Client: The target is the CRISPR-associated protein Cas2 from Bacillales: MNRVAVITVGKTHSGKTTFAKALERQLANAIVVDQDNHAEILKTYYPVLVPKEGANAIKYALTQTIVDHAVDQTDCHVISCNANRNRQGRLKLLDFYRSKGFTTILVNFDMADELLETRIDQSGRDTSILRTVSSFHDVLKRQQAESIDNPGVTPTPDEADYLIHVANEQQVEAAISDIIIIASRGNGS

The starting nanobody, numbered sequentially along its chain, is: QVQLQESGGGLVQAGGSLRLSCTTSGFPISKYIMSWFRQAPGEEREFVGEILGELGVTRYADSVKGRFTISRDNAKNTFYLQMNSLKTEDTAVYYCARLKYYPTSDSERYYDPWGQGTQVTVSS

Folding the sequences together gives this model.
């Protein structure tokens, strides 16, 4: 069994969550790990534990607990659905999965900024998970500034076993099909 | 009926570039995992890289990452190996091949057919 770790890279509202859910449904024995879900649980049931400022250590600990269980106690594929735009953090995440024997797949969402603004305007996403800003427009604005200041935000082919670029919705189903092909191989190396 | 033929090999100085082609017939390359291998004298065939799927997803051996690029033209049933920043250790016969059997992709026994090979020689 070739276990895959699929790591999304992209700005807010770039289609990562929709892609991750679709992949989870089509790829047998896969789990989506999305820190926004963990933030929602903490805000809903344990709001006193959520720091108002600084590192959200409890969210990261919860995420790591789920990841460790999936990696060590199951044979699931893992879909890491987050922005993953910090290069050092992304490389550490990839090294973790590689050390556990996973084939690593980066999926980079290259959606144009104008389209992202439109998707945020049309979105009904709950802003209660946001701690330091009040809107997803503010999240996008920060991410746009990061792209200008840090050319390493965009992944390069040497970072993972596979790199897939998705620029539009038509390419989402093709990306899912290609990931299923990769996962269907017996041994990736 | 099903055939692969490499072309584009030759002599090149270290630091130079070369582009290999693999022209295929009898099957649509977009439906298969297509790979490049190389074999230096006295050694076994070594995986170089592959291209697969509808989006043309690629994977490379660590020894060539960042220097080699695989691409394809589905309309011409041809895929390519662009080799940049060549080193003397890249000297080998280069083969193209189609993955025939799952589950392992890197063992040459799982590939059929193979091309006849094209020599690449990198001089210092």
């Amino acid at each position: 069994m070739n276990r895959v770790a699929v790591i999304t890279v992209g700005k807010t509202h770039s289609g990562k969550t929709t892609f991750a859910k679709a992949l989870e449904r089509q790829l047998a024995n896969a789990i989506v790990v999305d820190q926004d879900n963990h933030a929602e649980i903490l805000k809903t049931y344990y709001p006193v534990l959520v720091p108002k400022e600084g590192a959200n250590a409890i969210k990261y600990a919860l995420t790591q607990t789920i990841v460790d269980h999936a990696v060590d106690q199951t044979d699931c594929h893992v879909i890491s659905c987050n922005a993953n735009r910090n290069r050092q953090g992304r490389l550490k995440l990839l090294d973790f999965y590689r050390s556990k024997g996973f084939t690593t797949i980066l999926v980079n969402f290259d959606m144009a900024d104008e389209l992202l603004e439109t998707r945020i305007d049309q979105s009904g996403r709950d802003t209660s998970i946001l701690r330091t800003v009040s809107s997803f427009h503010d999240v996008l604005k920060r991410q746009q500034a990061e792209s200008i200041d840090n050319p390493g935000v965009t992944p390069t082919p040497d970072e993972a076993d596979y790199l897939i670029h998705v620029a539009n919705e038509q390419q989402v189903e093709a990306a899912i099909s290609d990931i299923i092909i990769i996962a269907s191989r017996g041994n990736g190396s | 009926q099903v055939q692969l033929q490499e072309s584009g090999g030759g002599l090149v100085q270290a630091g130079g570039s070369l582009r290999l082609s693999c022209t295929t017939s009898g099957f649509p390359i977009s439906k298969y995992i297509m790979s490049w291998f190389r074999q230096a004298p006295g050694e076994e065939r070594e995986f170089v890289g592959e291209i697969l799927g509808e989006l043309g997803v690629t994977r490379y051996a660590d020894s060539v990452k960042g220097r080699f690029t695989i691409s394809r033209d589905n309309a011409k049933n041809t895929f390519y190996l662009q080799m940049n920043s060549l080193k003397t250790e890249d000297t080998a016969v280069y083969y193209c091949a189609r993955l025939k059997y799952y589950p392992t992709s890197d063992s040459e026994r799982y590939y059929d057919p193979w091309g006849q090979g094209t020599q690449v020689t990198v001089s210092s």

Consultant: All structures and changes in binding here are computed, not measured.

Client: The first design is T104L, in the binder's CDR3 loop, where threonine only grazes target G186. Does it improve or worsen binding?

Consultant: It worsens predicted binding. No reliable pose emerges, so contacts cannot explain why. The starting sequence remains the template for further mutations.

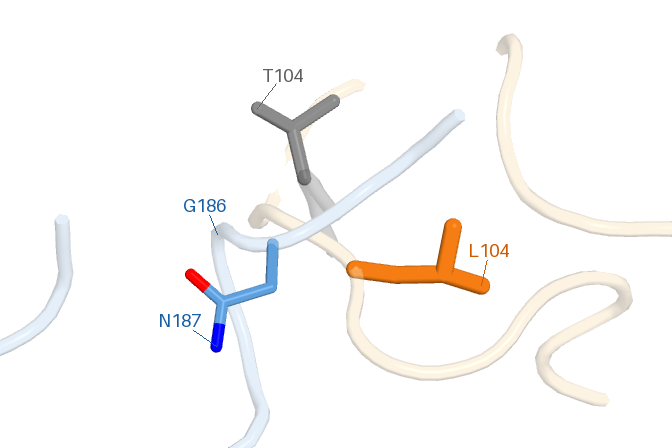
T104L near target G186 and N187, with the old side chain gray, the new one orange and target residues blue. Each close-up shows one of several predicted models, with close polar atoms joined by dashes; only those that persist from model to model count as bonds in the text.

Client: Binder I33, in CDR1, rests against target R185, and V57, in CDR2, against target Y162, I164 and D178. Could I33D+V57W cost some grip?

Consultant: Yes, the predicted grip loosens sharply, with no dependable pose. Losing a nonpolar contact or crowding in tryptophan could each be responsible.

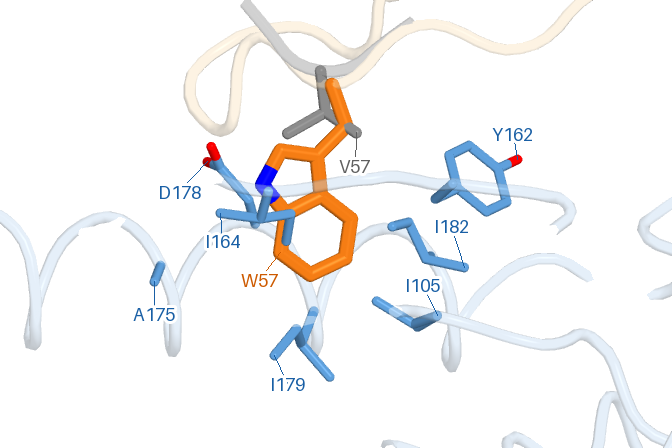
V57W overlaid on the earlier pose, near target Y162, I164 and D178.

Client: In CDR2, E54 contacts target A174 and makes a backbone hydrogen bond to target D178. True or false: E54W changes binding very little.

Consultant: False; predicted binding deteriorates greatly. The binder has no convincing placement, perhaps because this site suits neither the bulky ring nor the loss of negative charge.

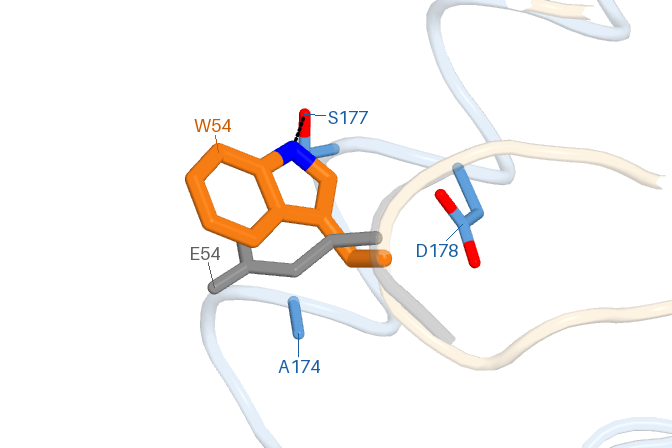
E54W beside target A174, S177 and D178.

Client: V57P replaces the valine lying against target Y162, I164 and D178. Is binding better, or not?

Consultant: Better, the prediction says, and this becomes the template. Proline keeps those contacts, while binder L52 gains target Y162 and binder L55 gains target I164. Its ring may hold CDR2 in a shape that fits this largely hydrophobic patch.

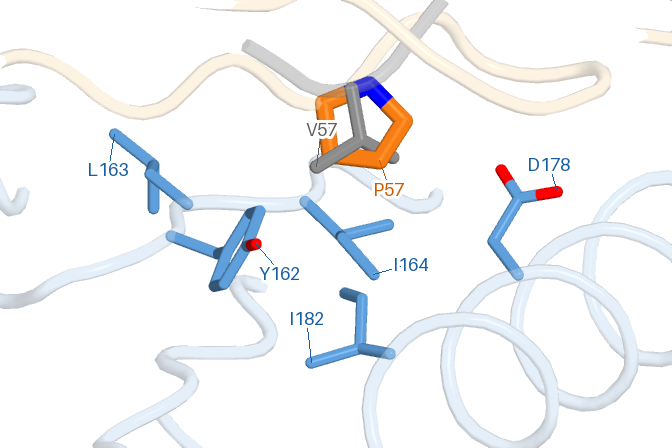
V57P among target Y162, I164, D178 and I182.

Client: In CDR3, Y102 now brushes target I181, and T104 brushes target R185 and G186. Does Y102V+T104G help or hurt?

Consultant: It hurts predicted binding badly. Without a trustworthy pose, the effects of the two mutations cannot be separated.

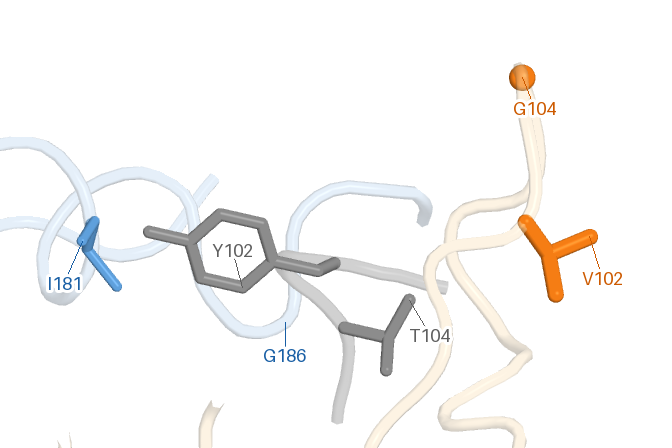
Y102V+T104G overlaid on the earlier pose, near target I181 and G186.

Client: Binder S105, like T104, only skims target R185. Could T104G+S105G loosen the grip?

Consultant: No, the modelled grip tightens, and both mutations join the template. G104 forms a backbone-to-backbone hydrogen bond with target G186, and G105 lightly touches target R185, G186 and G188, although binder D106 loses its salt bridge to R185. The glycines may together let the loop's backbone approach more closely.

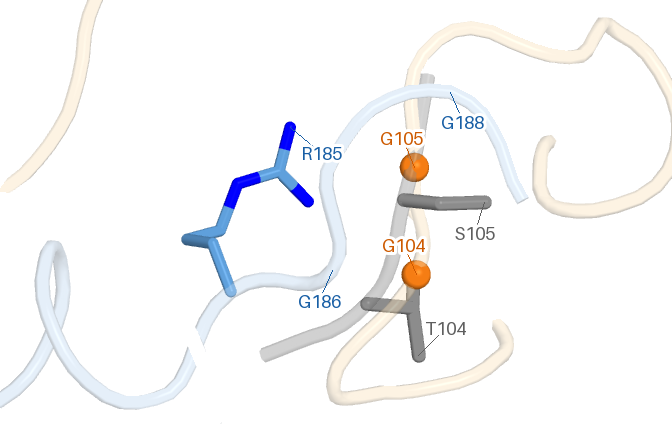
T104G+S105G alongside target R185, G186 and G188.

Client: T58A+G104L changes a CDR2 threonine grazing target D161, Y162 and L163, plus the glycine bonded to target G186. True or false: binding hardly moves.

Consultant: False; it is predicted to fall steeply, with no reliable pose. Leucine at 104 is suspect given T104L, but T58A may contribute.

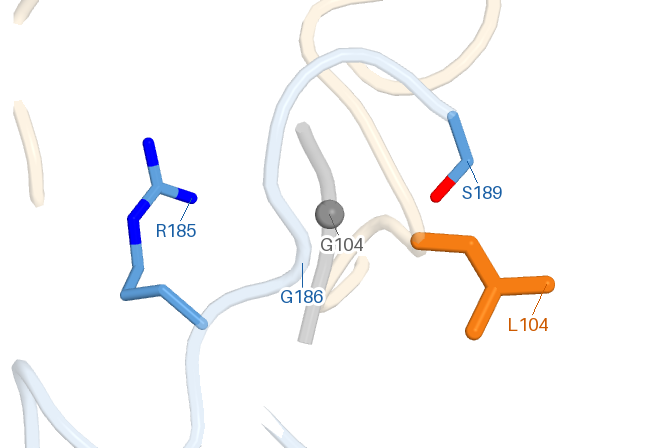
G104L overlaid on the earlier pose, near target R185, G186 and S189.

Client: E54R reverses the charge of the binder residue touching target A174 and bonding through its backbone to D178. Is binding better?

Consultant: No, it is computed to be far worse, and no clear pose emerges. Arginine might seem a natural partner for acidic target D178, but a nearby opposite charge does not guarantee a workable salt bridge.

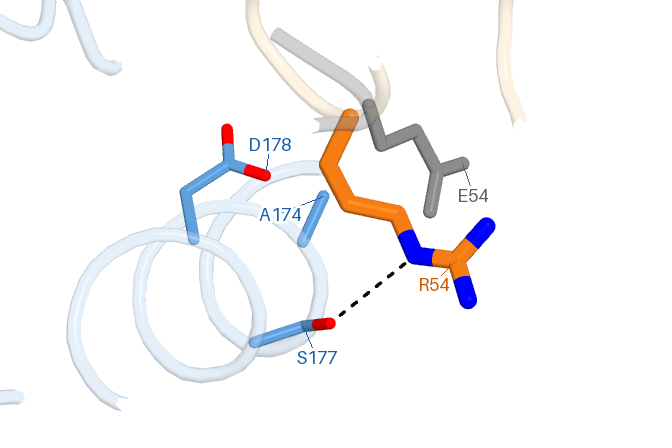
E54R beside target A174, S177 and D178.

Client: G53, in CDR2, lightly touches target D178 and I181, while R109, in CDR3, hydrogen-bonds to the backbone of target S189. Does G53I+R109P improve or worsen binding?

Consultant: It greatly worsens predicted binding. I53 keeps the light contacts, but P109 has no stable partner. Binder I33 and P103 lose interactions with target R185, and binder G104 its bond to target G186. Either added bulk or the lost arginine could unsettle the interface.

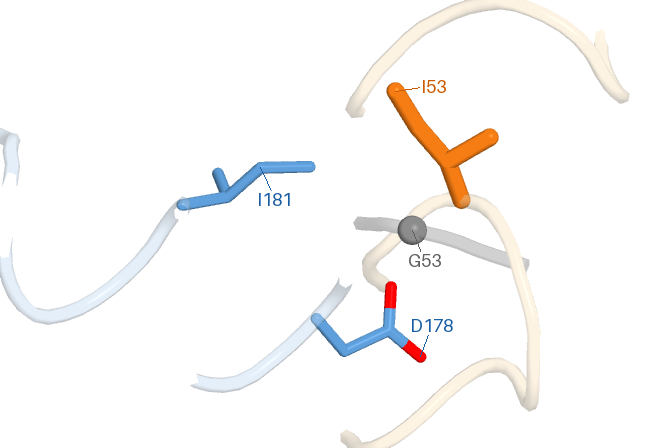
G53I next to target D178 and I181.

Client: Could G53L alone, at that same spot by target D178 and I181, cost some grip?

Consultant: Yes, the predicted grip is much looser. Leucine still only grazes them. Binder L52 and E54 gain packing against target D178, but binder I33 loses target R185 and binder G104 its bond to target G186. Bulk here seems to shift the binder at the expense of contacts elsewhere.

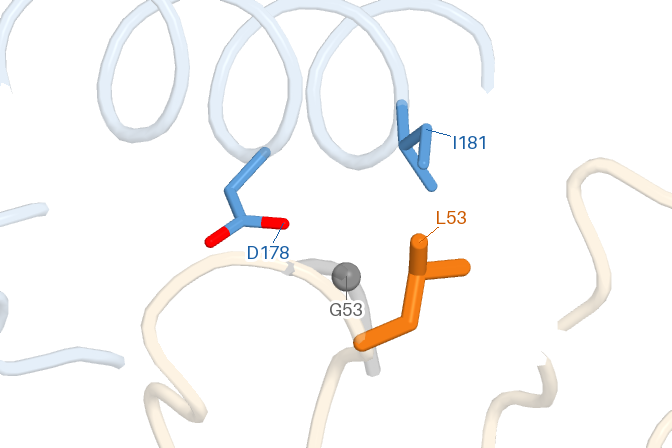
G53L next to target D178 and I181.

Client: Binder G105 skims target R185, G186 and G188. True or false: G105L makes little difference.

Consultant: False; modelled binding deteriorates. Leucine makes only glancing contact. Binder D106 regains its salt bridge, but binder P103 and G104 lose backbone hydrogen bonds to target R185 and G186. The side chain probably disturbs the loop's close fit.

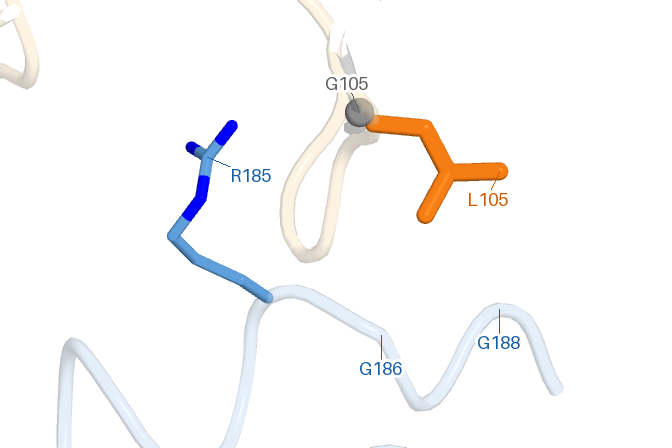
G105L near target R185, G186 and G188.

Client: L99, in CDR3, just reaches target R185. Is binding better after L99I, or not?

Consultant: Not better; it is predicted to be worse. Isoleucine has no consistent target contact, perhaps because branching nearer the backbone changes its reach.

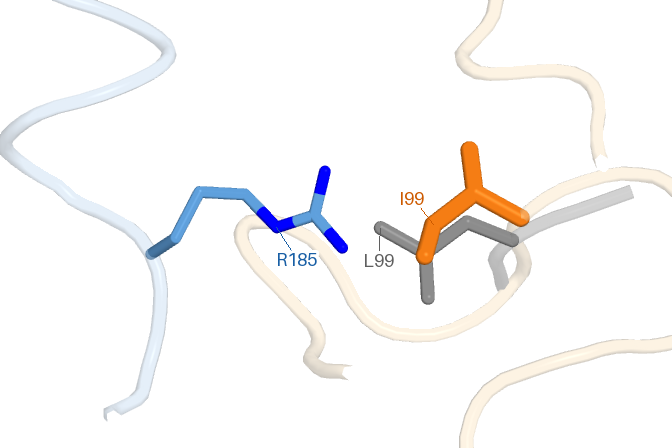
L99I with target R185.

Client: P103, in CDR3, lies against target R185 and bonds to it through the backbone. Does P103G strengthen or weaken binding?

Consultant: It strengthens predicted binding and enters the template. G103 bonds backbone to backbone with target G186. Binder G104 gains a backbone bond to target R185, binder L99 settles against that arginine, and binder E50 against target Y162. Removing proline's constraint may let the loop follow the target's chain.

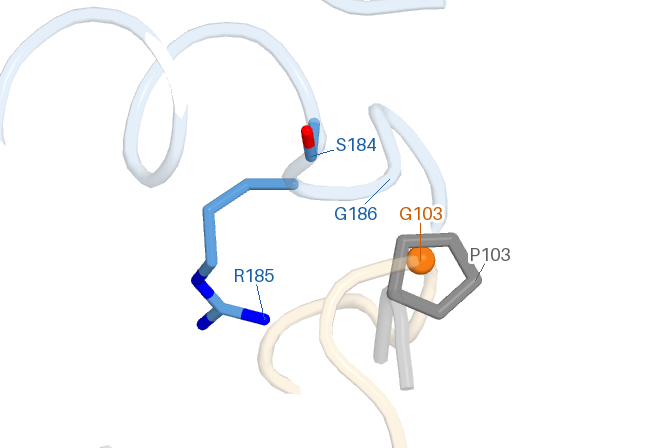
P103G alongside target S184, R185 and G186.

Client: Binder E54 still contacts target A174 and D178. Could E54R cost grip on this template?

Consultant: Yes, the predicted grip again loosens drastically, without a credible pose. The altered CDR3 apparently cannot compensate.

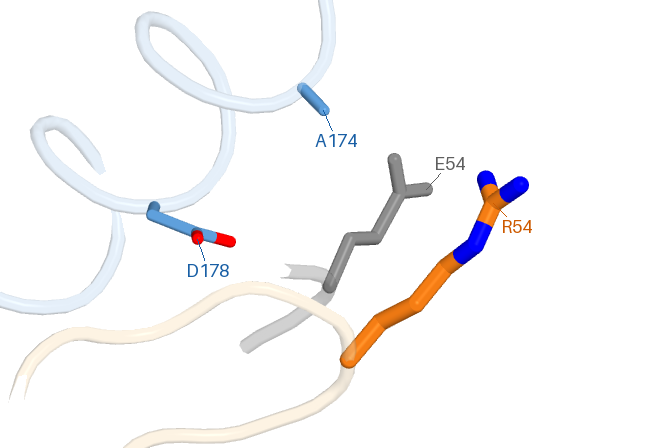
E54R overlaid on the earlier pose, near target A174 and D178.

Client: Binder G105 now makes a backbone hydrogen bond to target R185. True or false: G105D changes binding very little.

Consultant: False; computed binding is far worse. Aspartate merely brushes R185. Binder G103 switches its bond from target G186 to R185, binder Y102 moves from target I181 to S184 and R185, and binder L99 loses its packing. As with leucine, adding a side chain seems to rearrange the loop.

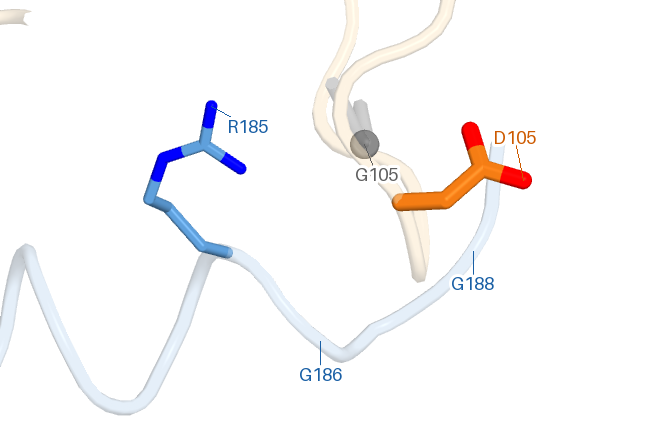
G105D near target R185, G186 and G188.

Client: In CDR2, G53 grazes target D178 and I181, while L55 rests on target Q171, A174 and A175 and bonds through its backbone to D178. Is binding better after G53N+L55Y?

Consultant: No, it is predicted to be much worse. The pose changes, with N53 contacting target D95 and Y55 against target R98. Either larger residue could spoil the fit along the original helix.

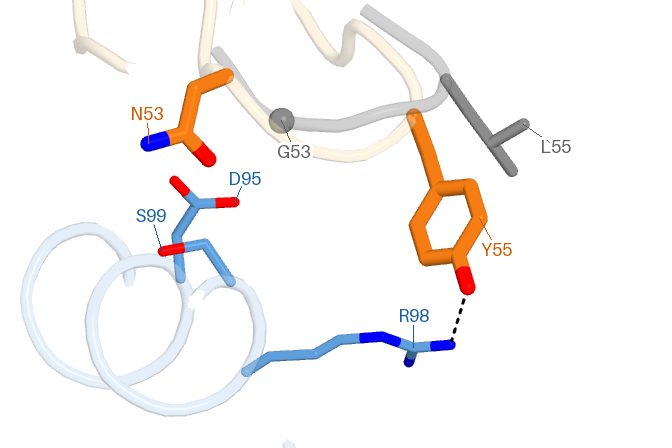
G53N+L55Y near target D95, R98 and S99, with the old binder overlaid on the new pose.

Client: Binder Y102 leans on target I181 and shares a backbone hydrogen bond with target R185. Does Y102P improve or worsen binding?

Consultant: Neither; it looks neutral in the prediction, so the template keeps tyrosine. Proline only brushes target S184 and R185, suggesting that the aromatic ring is dispensable here.

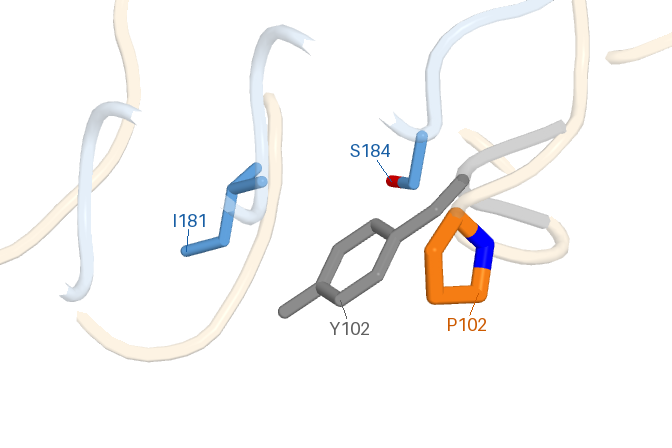
Y102P beside target I181 and S184.

Client: Binder I33 sits against target I181 and R185. Could I33T weaken the grip?

Consultant: Yes, the expected grip weakens greatly. T33 ends up grazing target K92 and D95, binder G103 loses its bond to target G186, and framework K65 leaves target D158. Smaller, polar threonine probably cannot replace isoleucine's hydrophobic packing.

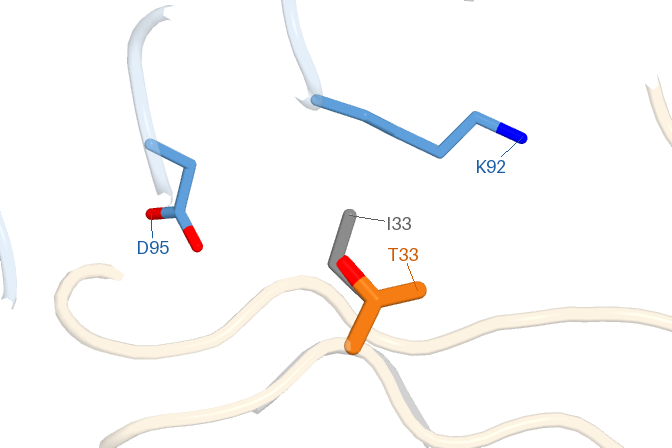
I33T near target K92 and D95, with the old binder overlaid on the new pose.

Client: Which design comes out best overall?

Consultant: V57P+P103G+T104G+S105G, which has a confidently modelled interface and is predicted to bind far better than the start: QVQLQESGGGLVQAGGSLRLSCTTSGFPISKYIMSWFRQAPGEEREFVGEILGELGPTRYADSVKGRFTISRDNAKNTFYLQMNSLKTEDTAVYYCARLKYYGGGDSERYYDPWGQGTQVTVSS

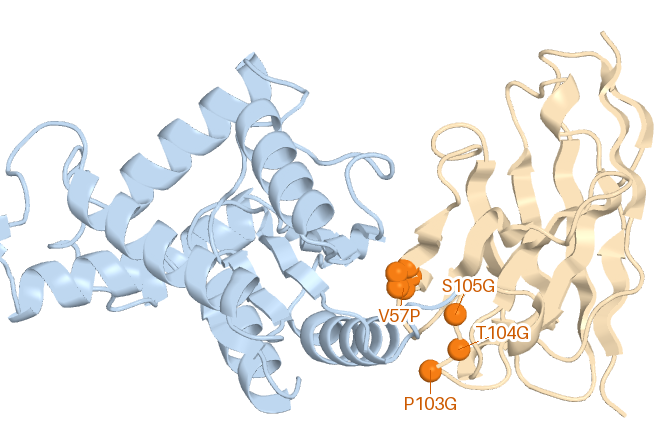
The final complex, with the target pale blue, the binder pale orange and side chains differing from the start as orange spheres.

Client: What does this target want from a binder?

Consultant: The predictions favor nonpolar CDR2 side chains against the target's helix from Q171 to I182 and the neighboring strand residues Y162 and I164. Binder L52, L55 and P57 supply these, with glycine preferred at 53 and glutamate at 54.

They also favor surrounding target R185. In the final model, hydrophobic binder I33 and L99 press against it, acidic E50 and D106 form salt bridges, and Y111 adds a hydrogen bond. Binder E50 and R59 also hydrogen-bond to target Y162, though no mutation tests positions 50, 59, 106 or 111. Glycines at binder 103 to 105 are favored, apparently because they let the backbone bond to target R185 and G186.

The predictions argue against bulk at binder 53, 104 and 105, tryptophan or arginine at 54, a polar residue at 33, and isoleucine at 99. They also discourage adding a charge simply because its opposite lies nearby, as with E54R and G105D.